# Reading the interface of a nanobody against a DjlA domain protein

The starting design is a nanobody modelled with all three CDR loops against a mostly helical surface of its target, a co-chaperone DjlA N-terminal domain-containing protein from Methyloceanibacter.

Target sequence: MKASKEEVAGSMGTDADWVLKAMVAVAASDGHLDSREVGLIQQVYEDRTGRKLTADEVARAVDANARGDVLAQFGAASKTLDMETKEEMVRAAYLVLLADDRIAGEERKKLKDISGALQIPEIHFGAILEDLALWLAKIKG

Starting design: QLQLVESGGGLVQAGGSMRLSCAASRNIILFLVGWHRQAPGKQRELVAKIFLGITNYADSVKGRFTISRDNTKNTVYLQMNSLKVEDTAVYYCAAEKFGSDTWYWGQGTQVTVSS

Structure prediction before any mutation:
């Protein structure tokens, strides 16, 4: 148990790392984020996890997102992630899009694709979006 | 636990402008934050609220008041223009975290508009 143990150990804090990956996947469509978007991701991450996120950590997540097949990575991770973490990934990603004023039909499709790769049932994905919509309705009432 | 501190109130002539600040003790990115006001002898009423980039205003202040936020300072602002005597009130900052029923309130700041 040599190099593989070290590789597994290097993934400590993995639930929060997957939440970051989901946020980056929806926000960094061209492989880049501006400083406002980096700050937004840092603040959502801190709110959800309690841990401060450095700009270097965001940059590494953007690089990893640009180099890899993100949906394939989510598919592989779905086998070990619990449903609570998968839901948090979808929620955090949606919140980033909302805060960046980028909610559109194409971005909802991105969220649906991520949800599908995570093997979240379609009815359950719909419930997540409905909860967020009900919360947003409080703002307008 | 969240603490909210309002500032920026005072005396202003009708037609003037004033900016209120609500400083939070922590990151409030995922809080619904609102300004409420209570005039003497009246019930507390919502003035404006903001969640992320989405805003809503009471009809009585639309076009005159602007709510905004600076997430790097954990602060929400209320810019009040074209002030009227009926805007005289104690203004309170209030916040509710996304997914929670718990509301947090500041102590209030007095705004007095003189004719």

Residues are numbered sequentially along each chain, without an antibody scheme. In CDR1, Ile29 and Leu30 lie along the target helix bearing Leu40, Gln43, Val44 and Asp47. In CDR2, Phe51 nestles among target Leu95, Trp135, Leu136 and Ile139. CDR3 rests Glu96 and Phe98 against target Trp135.

All structures and binding changes here come from computational prediction, not from experiments. Every mutation is in the binder, and each variant is compared with its parent, the best design so far.

## The target's Gln43 helix and C-terminal end

Is predicted binding preserved in the I29S, K49F variant? No, it is greatly reduced. In the parent, Ile29 covers target Leu40, Gln43, Val44 and Asp47, while Lys49 hydrogen-bonds to the backbone of target Lys138. Serine offers less nonpolar surface and a phenyl ring cannot make that bond, but the variant has no reliable modelled placement to test either explanation.

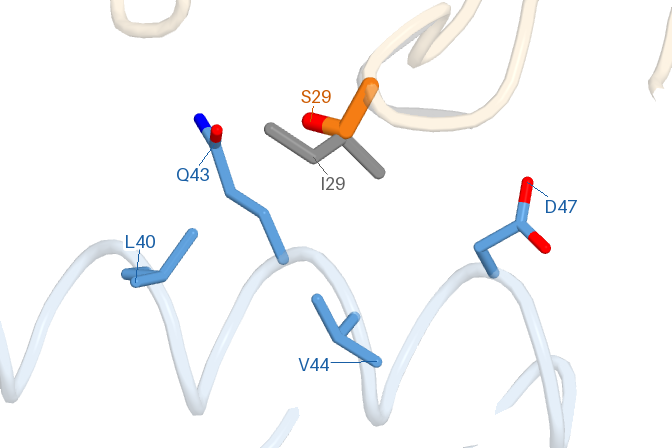
I29S overlaid on the parent's pose, with the old side chain gray, the new one orange, and target Leu40, Gln43, Val44 and Asp47 blue. Only one of the repeated predictions is pictured each time, with dashes for its possible hydrogen bonds; the text follows the consensus of the predictions, so the two can differ.

Do E96I and G99P make a better or a worse binder? Neither; it is predicted to stay comparable, and the parent is kept. Ile96 gives up a salt bridge to target Lys138 and touches Trp135 and Ile139. The backbones of binder Pro99 and Ser100 gain hydrogen bonds to that tryptophan, perhaps offsetting the loss.

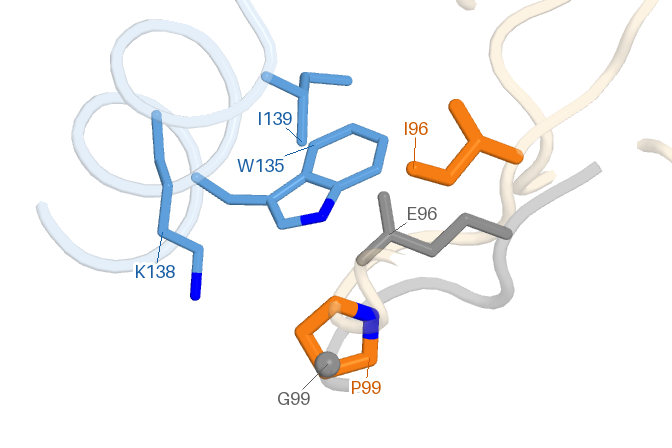
E96I and G99P beside target Trp135, Lys138 and Ile139.

Is the N56L, E96I variant predicted to be the better binder? No, it is predicted to be far worse, and its position on the target is uncertain. The nonpolar replacements cannot reproduce Asn56's hydrogen bond to the target's Lys140 backbone or Glu96's salt bridge, which may leave this edge poorly anchored.

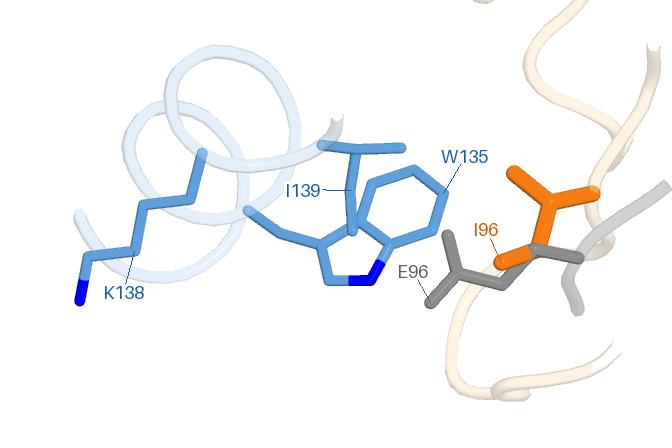
E96I near target Trp135, Lys138 and Ile139.

Which way do N27H and N56S shift affinity? Downward; predicted affinity drops. His27 trades a hydrogen bond to the target's Gln43 backbone for one to Glu46. The shorter Ser56 loses the bond to target Lys140, and binder Ile29 slips off target Val44, so either mutation could be responsible.

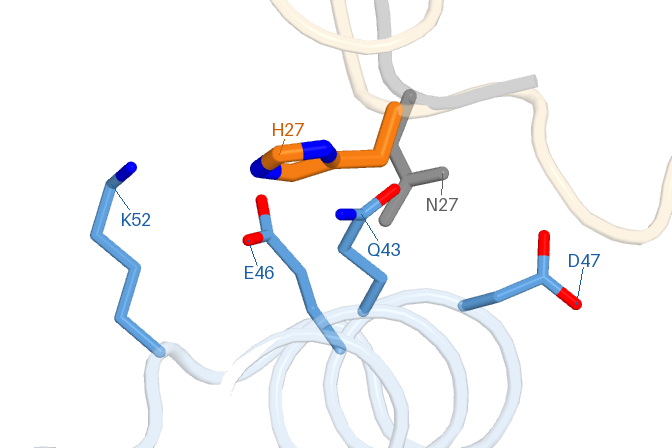
N27H among target Gln43, Glu46, Asp47 and Lys52.

Does binding hold up with N27K and N56R? No, it is predicted to weaken. Arg56 keeps the bond to target Lys140. Lys27 forms a salt bridge with target Glu46 but also approaches target Lys52, and binder Asn71 loses its bond to target Gln43. Repulsion and lost hydrogen bonding may outweigh the new attraction.

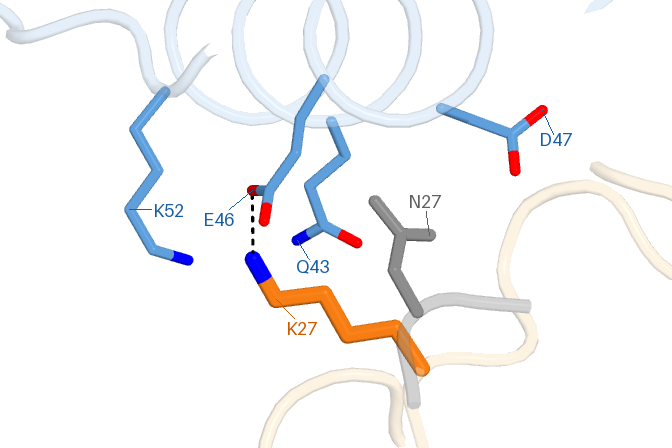
N27K among target Gln43, Glu46, Asp47 and Lys52.

## CDR2 at the Leu98 patch, and neighbouring CDR1

Would you expect a better or a worse binder from I54F with E96I? A worse one, by prediction. Position 54 moves from target Ile139 to Leu98, while Ile96 only grazes target Trp135 and Lys138. CDR1 also loses contacts, suggesting a cost spread across the interface.

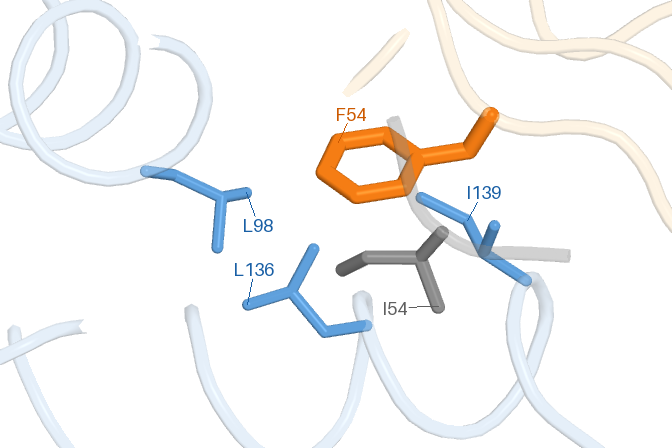
I54F with target Leu98, Leu136 and Ile139.

Does the prediction favor the N27G, F31P variant? No, it comes out far worse, with no dependable bound arrangement. Glycine removes a side chain that lay against target Gln43. Phe31 hardly reached target Asp47, so any harm from proline more plausibly comes through loop shape.

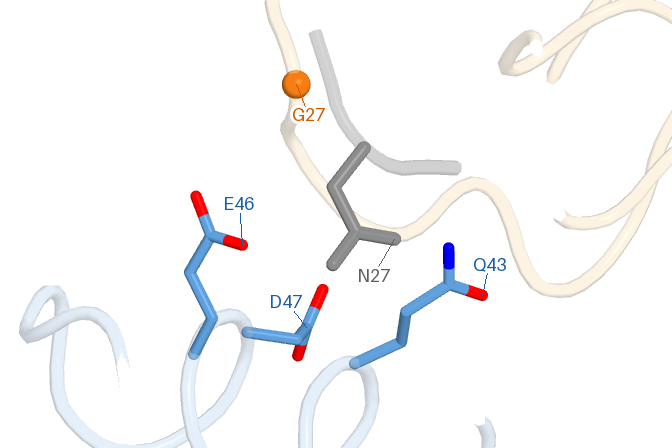
N27G overlaid on the parent's pose, near target Gln43, Glu46 and Asp47.

In which direction do G53Q and I54Y move affinity? Upward; predicted affinity rises, and this variant becomes the parent. Gly53 had no lasting contact, whereas Gln53 hydrogen-bonds to target Asp101 and the Leu98 backbone. Tyr54 lies on target Leu98 and Leu136 instead of Ile139. An amide for polar groups and a ring for leucines appear to suit this helix end, though their contributions cannot be separated.

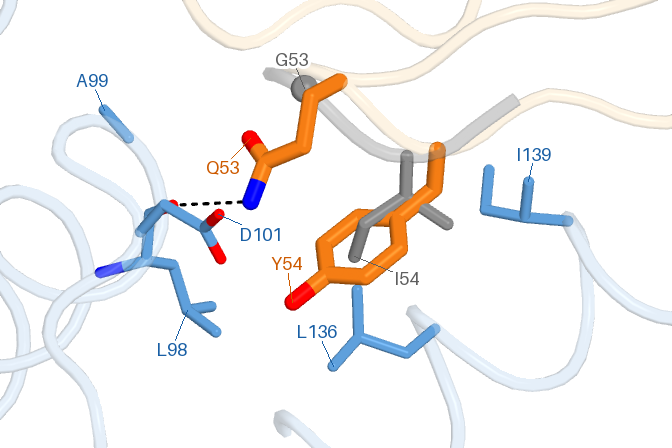
G53Q and I54Y with target Leu98, Ala99, Asp101, Leu136 and Ile139.

Is binding maintained with I29F and Y54F? Yes, it is essentially preserved in the prediction, and the parent stays. Phe29 keeps target Gln43 but loses Val44, while Phe54 contacts target Leu98 and Ile139. The tyrosine hydroxyl seems dispensable here.

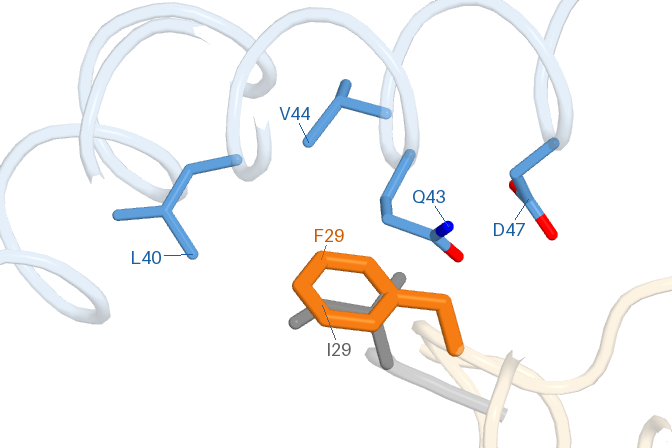
I29F against target Leu40, Gln43, Val44 and Asp47.

Do L30F and N56V help or hurt? They hurt predicted binding. Phe30 gives up target Arg48 and reaches Val44 and Ala99, while binder Ile29 loses its contact with that valine. Val56 cannot make asparagine's hydrogen bonds to the target backbone at Ile139 and Lys140, a plausible cost.

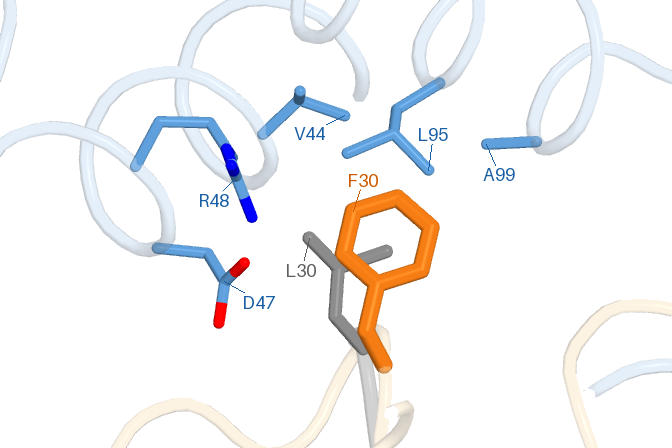
L30F among target Val44, Asp47, Arg48, Leu95 and Ala99.

## CDR3 around the target's Trp135

Is the F31Y, G99F variant expected to bind better? Yes, it is predicted to, and both mutations carry forward into the new parent. Where glycine merely brushed target Trp135, Phe99 lies against Arg91, Asp131, Leu132 and Trp135. Tyr31 makes no stable contact, so burial of the Phe99 ring is the likelier explanation, although CDR1 contacts also shift and neither mutation is tested alone.

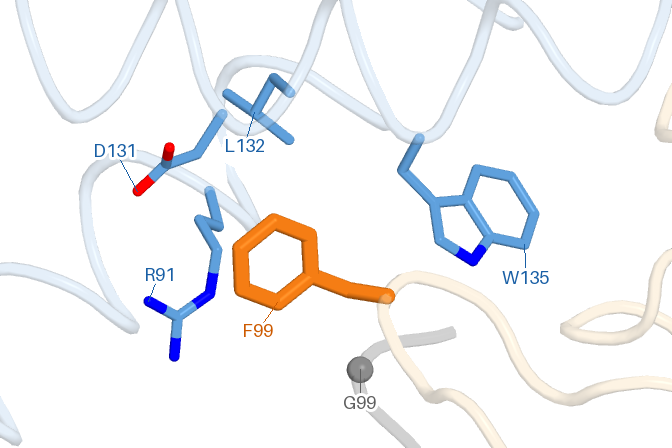
G99F against target Arg91, Asp131, Leu132 and Trp135.

Where do I29L and K97D take affinity? In neither direction; predicted affinity is about unchanged, and the parent remains. Leu29 touches target Leu40 and Gln43 just as isoleucine does. Asp97 forfeits lysine's salt bridge to target Asp47, possibly balanced by new binder contacts with target Gln43 and Ile139.

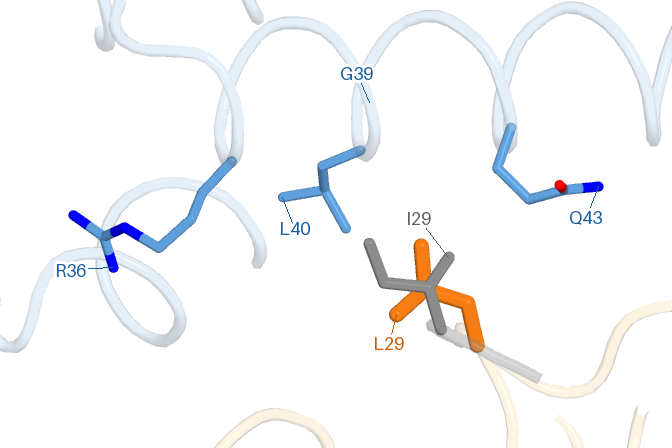
I29L beside target Arg36, Gly39, Leu40 and Gln43.

Is binding preserved with K97D and W103E? No, predicted binding is reduced. The bridge to target Asp47 goes again, as does binder Glu96's hydrogen bond to target Trp135. Position 103 has no persistent target contact before or after, so direct contacts do not explain its part.

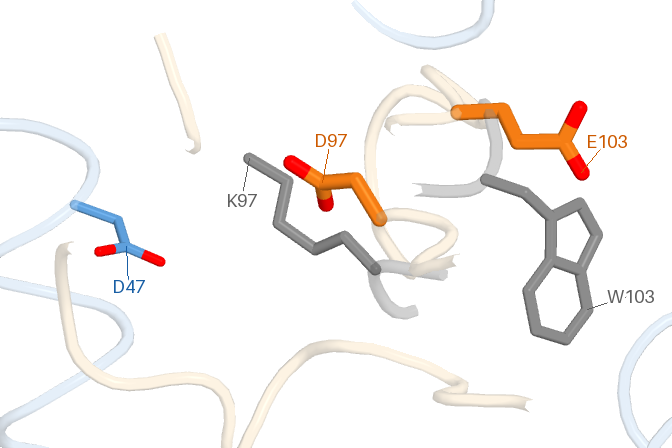
K97D and W103E with target Asp47.

Does combining E96I and D101G give a better or a worse binder? A worse one is predicted. Ile96 still touches target Trp135 but loses glutamate's hydrogen bond to it and the salt bridge to Lys138. Binder position 101 has no steady partner on the target either way, though glycine might loosen the loop.

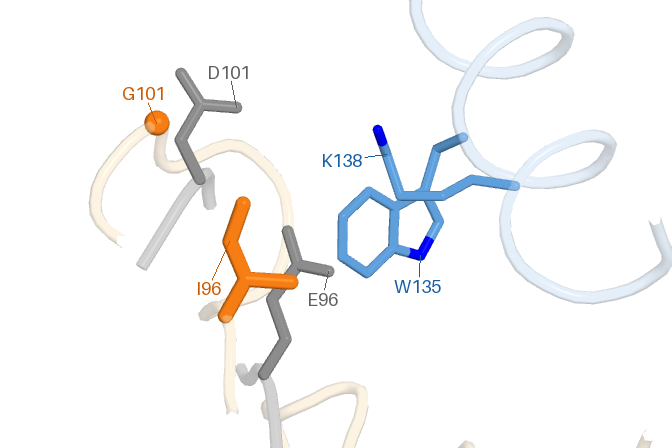
E96I and D101G with target Trp135 and Lys138.

## Across the three loops

Is the Q53P, E96P variant predicted to beat its parent? No, it fares far worse and cannot be placed with confidence. In the parent, Gln53 bonds to target Leu98, Ala99 and Asp101, and Glu96 to target Trp135 and Lys138. Proline lacks their polar groups and may also distort both loops.

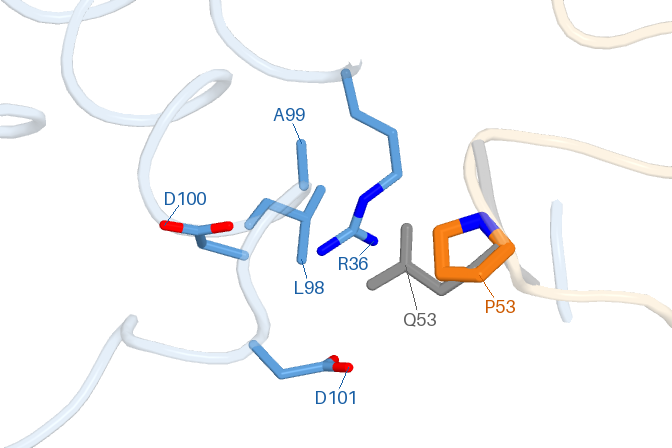
Q53P overlaid on the parent's pose, near target Leu98, Ala99 and Asp101.

How do I29R and Y54I shift affinity? Downward, in the prediction. Arg29 retains target Leu40 and Gln43 and adds Gly39. Ile54 still touches target Leu98 but loses tyrosine's hydrogen bonds, and binder Gln53 lets go of target Asp101. Since phenylalanine is tolerated next to Gln53, the missing ring may matter more than the hydroxyl.

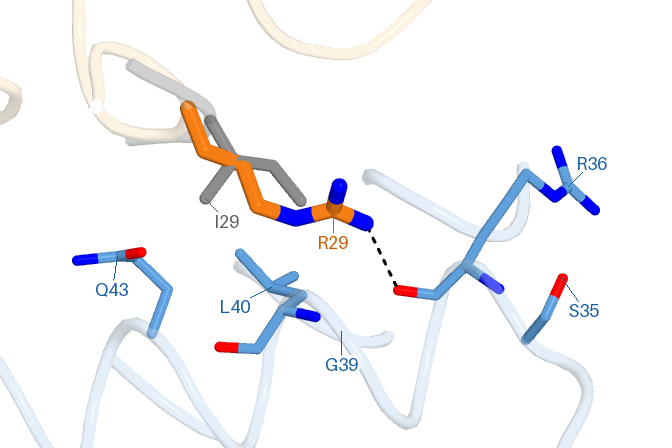
I29R beside target Arg36, Gly39, Leu40 and Gln43.

Is binding retained with I29L and F99Y? No, predicted binding falls sharply. Tyr99 hydrogen-bonds to target Asp131 but leaves Leu132 and Trp135, while Leu29 loses target Leu40. Because I29L is tolerated alongside K97D, suspicion falls on the added hydroxyl, which may draw the ring off its nonpolar seat.

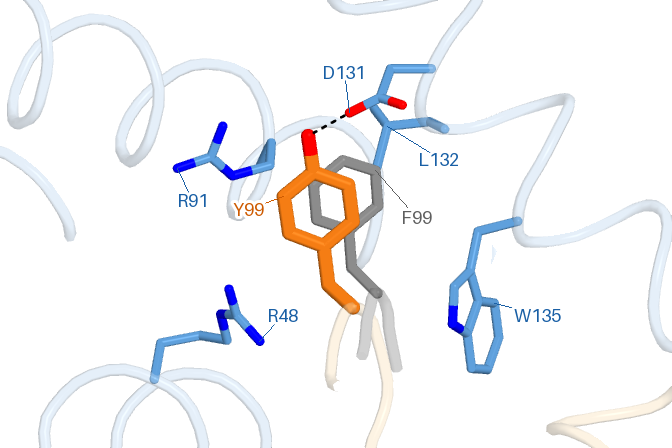
F99Y among target Arg91, Asp131, Leu132 and Trp135.

## The whole interface

The best design overall carries F31Y, G53Q, I54Y and G99F. It is predicted to bind far better than the starting design, with a confidently modelled interface.

Final design: QLQLVESGGGLVQAGGSMRLSCAASRNIILYLVGWHRQAPGKQRELVAKIFLQYTNYADSVKGRFTISRDNTKNTVYLQMNSLKVEDTAVYYCAAEKFFSDTWYWGQGTQVTVSS

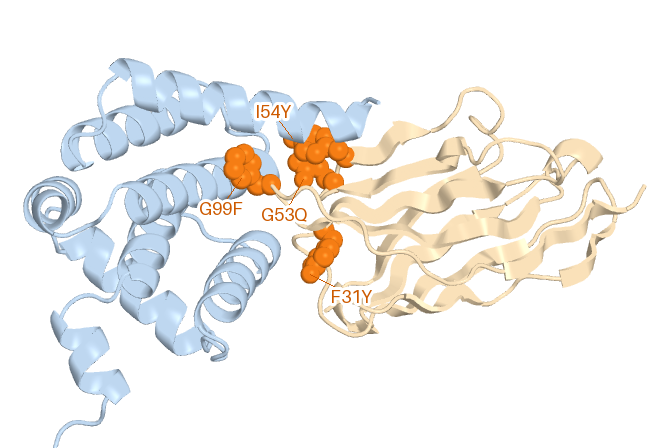
The final complex, with the target pale blue, the binder pale orange and the side chains changed from the start as orange spheres.

The predictions favor an aromatic core, with binder Phe51, Phe98 and Phe99 around target Trp135 and the nearby leucines. Beside it, they favor a hydrogen-bonding glutamine at binder position 53 and an aromatic ring at 54, facing target Leu98 and Asp101. Nonpolar side chains at binder positions 29 and 30 suit the Gln43 helix, with some latitude in shape at 29.

At the target's C-terminal end, they favor keeping binder Asn56 and Glu96. Every variant replacing Asn56 does worse, and losing Glu96 is tolerated only alongside G99P, although all these mutations come in pairs. With the same caution, the predictions argue against tyrosine at binder position 99, serine or arginine at 29, replacing Asn27, glutamate at 103, and proline at 31, 53 or 96.